Reshaping a minibinder for a sugar isomerase domain

The target was the SIS domain of glutamine--fructose-6-phosphate aminotransferase [isomerizing] from Gloeobacter violaceus: SSDLFADLERIYIIACGTSWHASLVGKYLIEELAGIPTEVNYASEFRYCPPPLNARTLVIGVSQSGETGDTNAALTAAKARGVRLLGITNRPESSLGALVGELIDTRAGMEIGVAATKTFTAQLVAFYLLALHLAHLRGT

The starting design was a 91-residue minibinder: MDKKLLKTILKRILKVLVKVFKKHGVDSELVQVVVALIKAIENNDEEQFDEQSDKIQKIVKRVSPKSSSRQQILISALKLLIKEFKLFLRK

The site was mostly helical, spanning target residues W20 to E32 and T117 to Y128, with loops nearby. The binder met it with helices 1 and 4. All structures and outcomes here are a model's predictions, plausible but never measured. Each step made one replacement in the template, meaning the best design so far.

1. The first replacement was I13R, in helix 1, where the isoleucine nestled against the target's L29, L124 and Y128. Compared with the template, the variant was predicted to bind far more weakly. The model could not place it on the target with confidence, probably because a long, charged side chain was a poor match for this greasy patch.

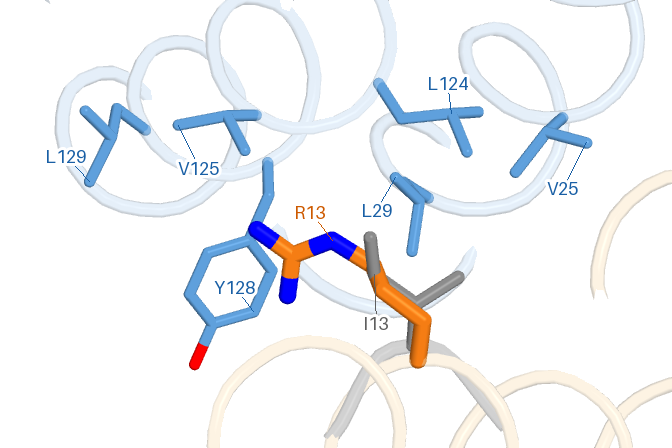
I13R laid onto the earlier design's pose near target L29, L124 and Y128, with the old side chain gray, the new one orange and target residues blue. These views use one predicted model apiece and draw its polar contacts as dashes; the text follows the consensus of the predictions, so the two can differ.

2. K23T replaced a helix 1 lysine that formed a salt bridge with the target's E32. With this change, engagement was expected to be preserved. The threonine made no lasting contact, but the binder's K19 moved against E32 and may have compensated. The template kept its lysine.

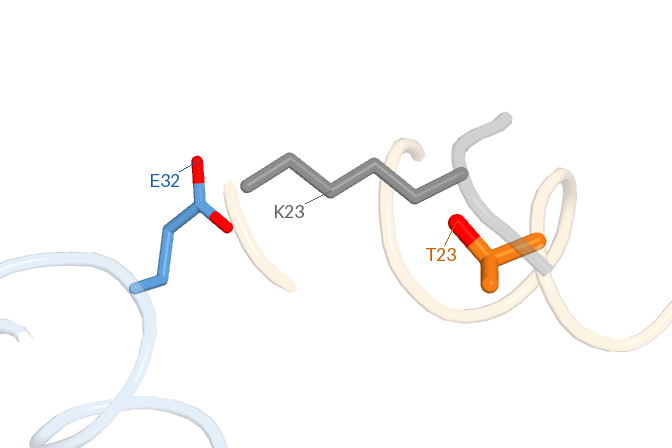
K23T beside target E32.

3. M1W changed the binder's first residue, in a loop that only grazed the target's M110, E111 and V125. Predicted affinity came out about even with the template's. The tryptophan rested on target G109 and V125, but extra bulk on a presumably mobile chain end seemed to add little, and it was not kept.

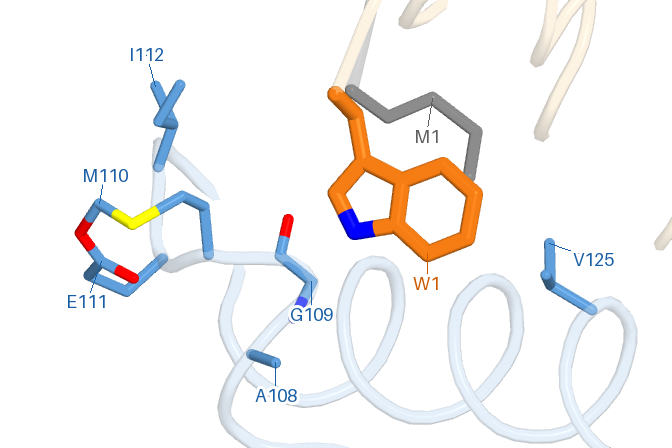
M1W near target G109, M110, E111 and V125.

4. I9E put an acid in helix 1, where isoleucine lay against the target's V125 and Y128. The replacement probably impaired binding, according to the model. Glutamate still reached Y128 but lost V125, and a new contact between binder L81 and target L124 did not make up for it. A charge likely suited this nonpolar surface poorly.

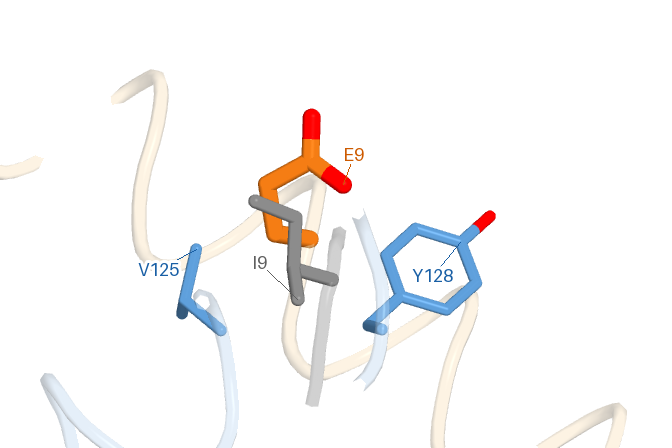
I9E with target V125 and Y128.

5. M1K returned to the first residue and its glancing contact with target M110, E111 and V125. Against the target, the variant showed essentially no change in computed affinity. The lysine found no stable partner. With both an aromatic and a charge tolerated, this position appeared to matter little, and methionine stayed.

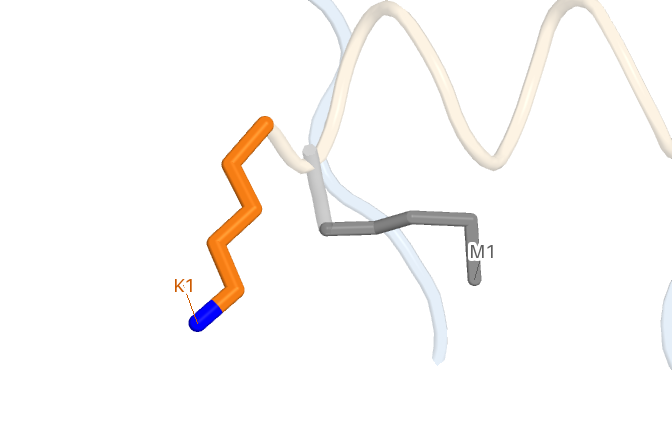
M1K, with the old binder laid onto the new pose and no target residue near enough to draw.

6. V16L lengthened a helix 1 side chain that sat on the target's L29 and E32. Next to the template, the variant was predicted to bind more weakly. Leucine kept L29 and traded E32 for target L33 and Y128, while binder L10 met target T121. The larger residue may have nudged the helix out of a better fit.

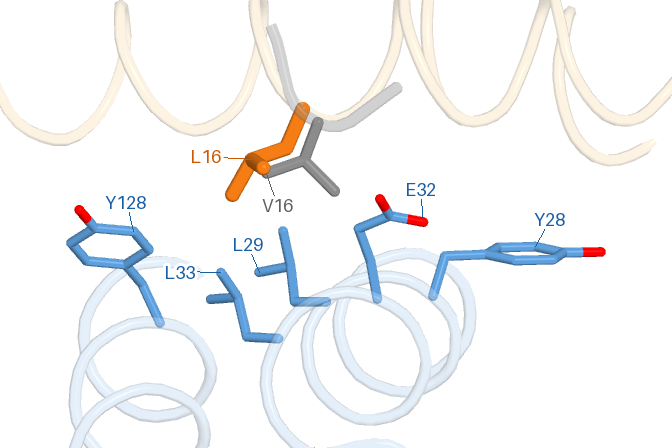
V16L among target L29, E32, L33 and Y128.

7. V16M swapped the same valine, on target L29 and E32, for a flexible methionine. Modelled engagement was impaired. Methionine kept both partners, and binder L10, R12 and H24 gained contacts with target T121, Y128 and Y28 respectively, so the contacts alone did not explain the loss. Together with leucine, it suggested a space best filled by compact valine.

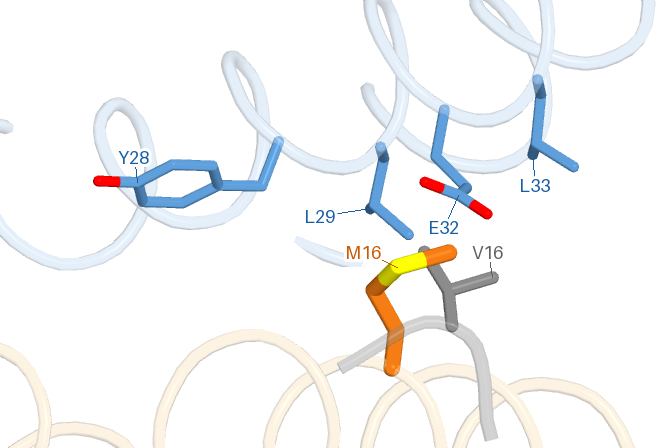
V16M with target Y28, L29, E32 and L33.

8. E84M moved to helix 4, where glutamate leaned on the target's F120 and hydrogen bonded to its T121. The variant's predicted affinity fell behind the template's. Methionine touched target T117 and F120, and binder L81 reached target L124, but the hydrogen bond was gone. Nonpolar contact was apparently no substitute for it.

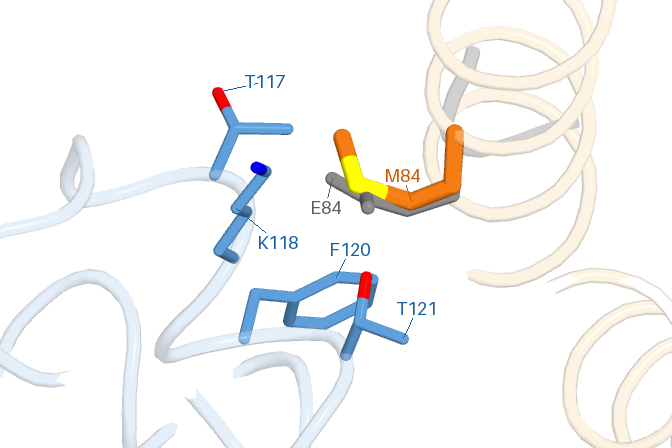
E84M near target T117, F120 and T121.

9. E84S put a small hydroxyl side chain in place of that glutamate, with its ties to target F120 and T121. In the model, this improved binding. Serine gave up F120 but sat against T121 and hydrogen bonded to it. Keeping that bond with less bulk and no charge may have let the helix settle more comfortably. This variant became the template.

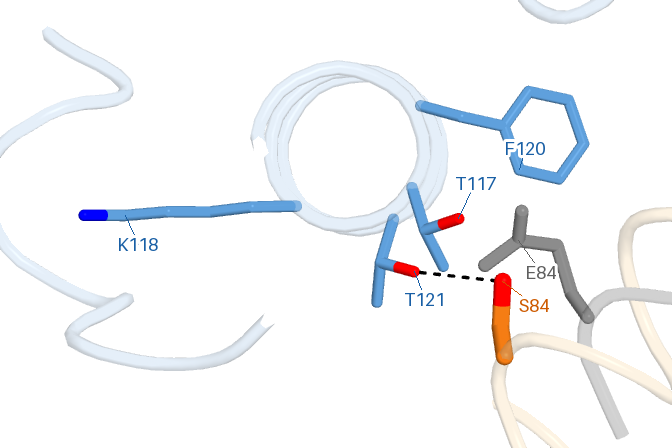
E84S near target T117, F120 and T121.

10. I73H changed a helix 4 isoleucine that, in the new template, touched the target's W20 and L24. The computed result was a gain in affinity. Histidine let go of L24, stayed on W20 and hydrogen bonded to target H21, while binder H24 came to rest on target Y28. A ring able both to pack and to hydrogen bond likely suited this partly polar corner. The template now carried E84S and I73H.

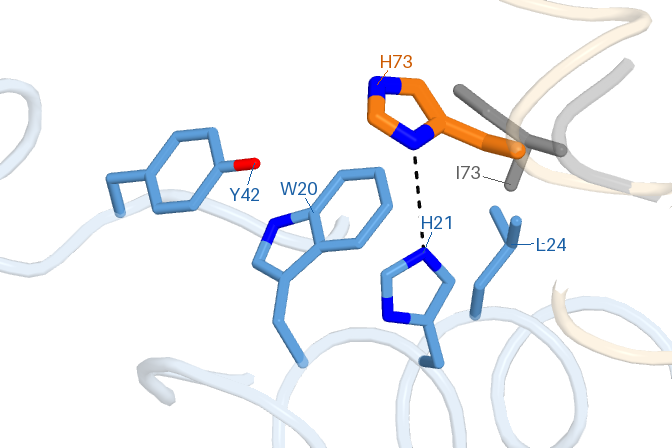
I73H among target W20, H21, L24 and Y42.

11. R12Q replaced a helix 1 arginine that lay along the target's Y128 and hydrogen bonded to it. Variant and template were predicted to bind about equally well. Glutamine kept the packing without the hydrogen bond, which suggested that the bond contributed little. Arginine remained.

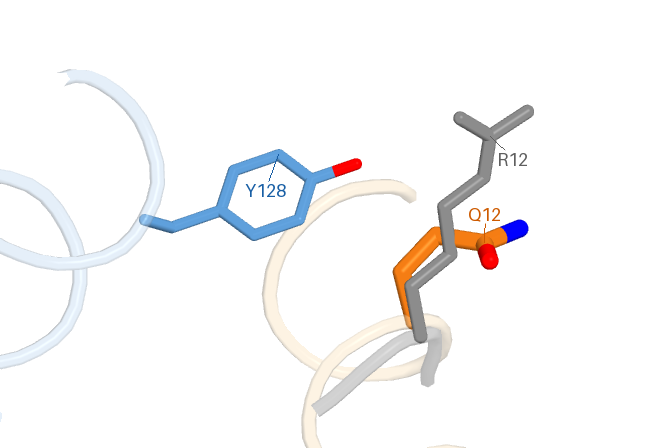
R12Q beside target Y128.

12. R70L removed a helix 4 arginine that hydrogen bonded to the target's Y28. With leucine there, engagement was expected to hold steady. The new side chain leaned on target L24 instead, perhaps trading a polar contact for a nonpolar one of similar worth. The template did not change.

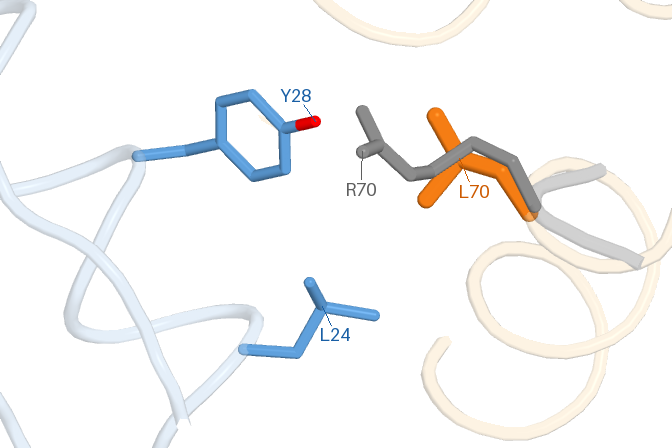
R70L with target L24 and Y28.

13. K83E reversed the charge of a helix 4 residue that just brushed the target's T117. Modelled affinity came out roughly level. Glutamate was equally peripheral, so charge here seemed unimportant. Binder R70 also lost its hydrogen bond to target Y28, another sign that this bond was dispensable. The replacement was set aside.

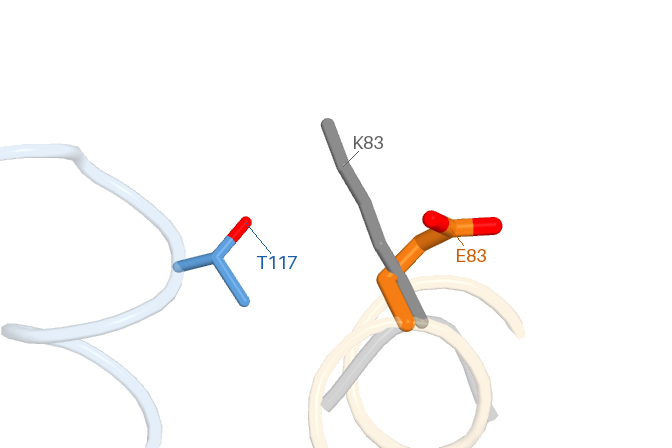
K83E beside target T117.

14. V20I slightly enlarged a helix 1 residue resting on the target's Y28. It probably made no real difference to binding, by the model's estimate. Isoleucine added target E32, and binder L10 reached target T121, but binder H24 and L74 stopped packing against target Y28 and L24 respectively. Gains and losses may have cancelled, and valine was retained.

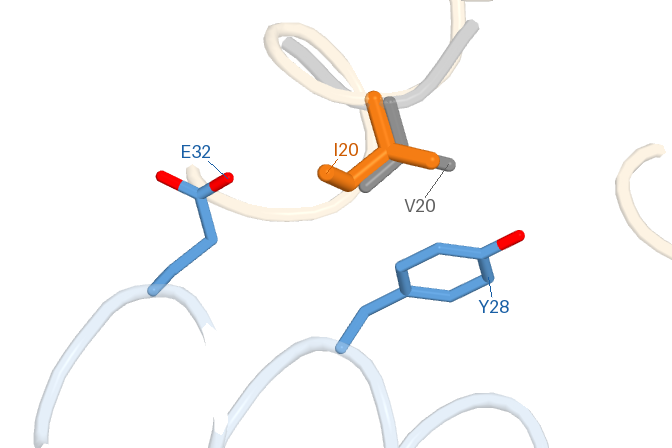
V20I with target Y28 and E32.

15. L80G removed a helix 4 side chain that lay against the target's H21 and F120. The variant showed no clear change in predicted affinity. Glycine was left only skimming F120, and the contacts did not explain why losing that packing cost so little. Leucine stayed in the template.

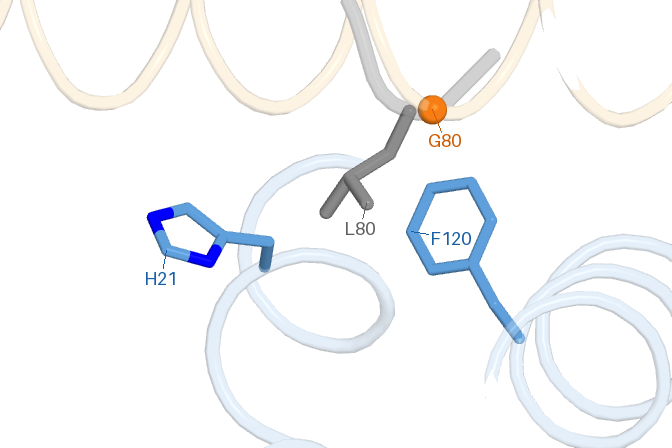
L80G near target H21 and F120.

16. L81R replaced a helix 4 leucine that made only faint contact with the target's F120 and L124. Relative to the template, the variant was predicted to bind less tightly. Arginine lay against target T18 and F120 and hydrogen bonded to T18. Binder V20, L74 and A77 gained contacts, but binder H24 and R70 both lost hold of target Y28. The long, charged side chain may have pushed the binder into a less favorable position, and it was dropped.

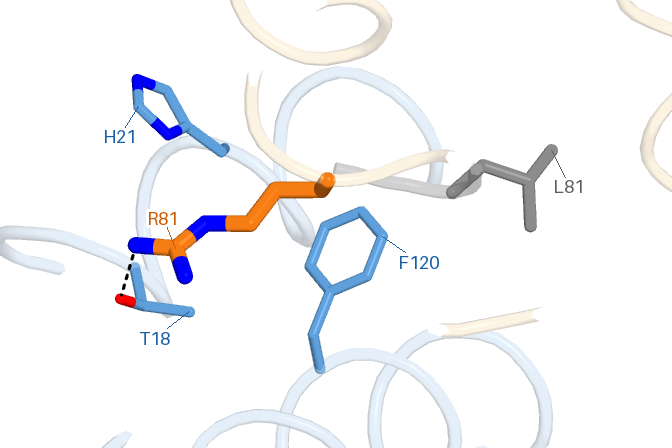
L81R near target T18, H21 and F120, with the old binder laid onto the new pose.

The best design overall was the one from step 10, carrying E84S and I73H: MDKKLLKTILKRILKVLVKVFKKHGVDSELVQVVVALIKAIENNDEEQFDEQSDKIQKIVKRVSPKSSSRQQHLISALKLLIKSFKLFLRK

It was predicted to bind far better than the starting design, with a confidently modelled interface.

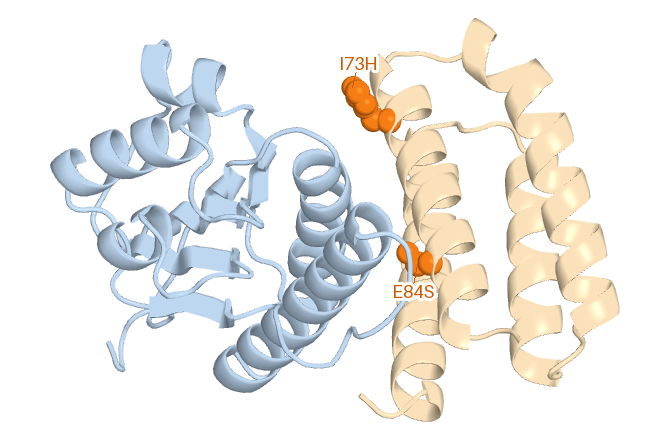
The final complex, with the target pale blue, the binder pale orange and the side chains that differ from the start as orange spheres.

On helix 1, the predictions favored a nonpolar core: binder I13 against target L29, L124 and Y128, binder I9 against target V125 and Y128, and a compact valine at binder position 16 against target L29 and E32. On helix 4, they favored well-placed hydrogen bonds: a small serine at 84 for target T121, and a histidine at 73 for target H21 and the neighboring W20. Binder L74, L87 and F88 also packed against the target, but were never varied.

Binder positions 1, 12, 20, 23, 70, 80 and 83 tolerated the replacements tried. The predictions argued against charge at 9 and especially 13, longer side chains at 16, giving up the hydrogen bond at 84, and arginine at 81.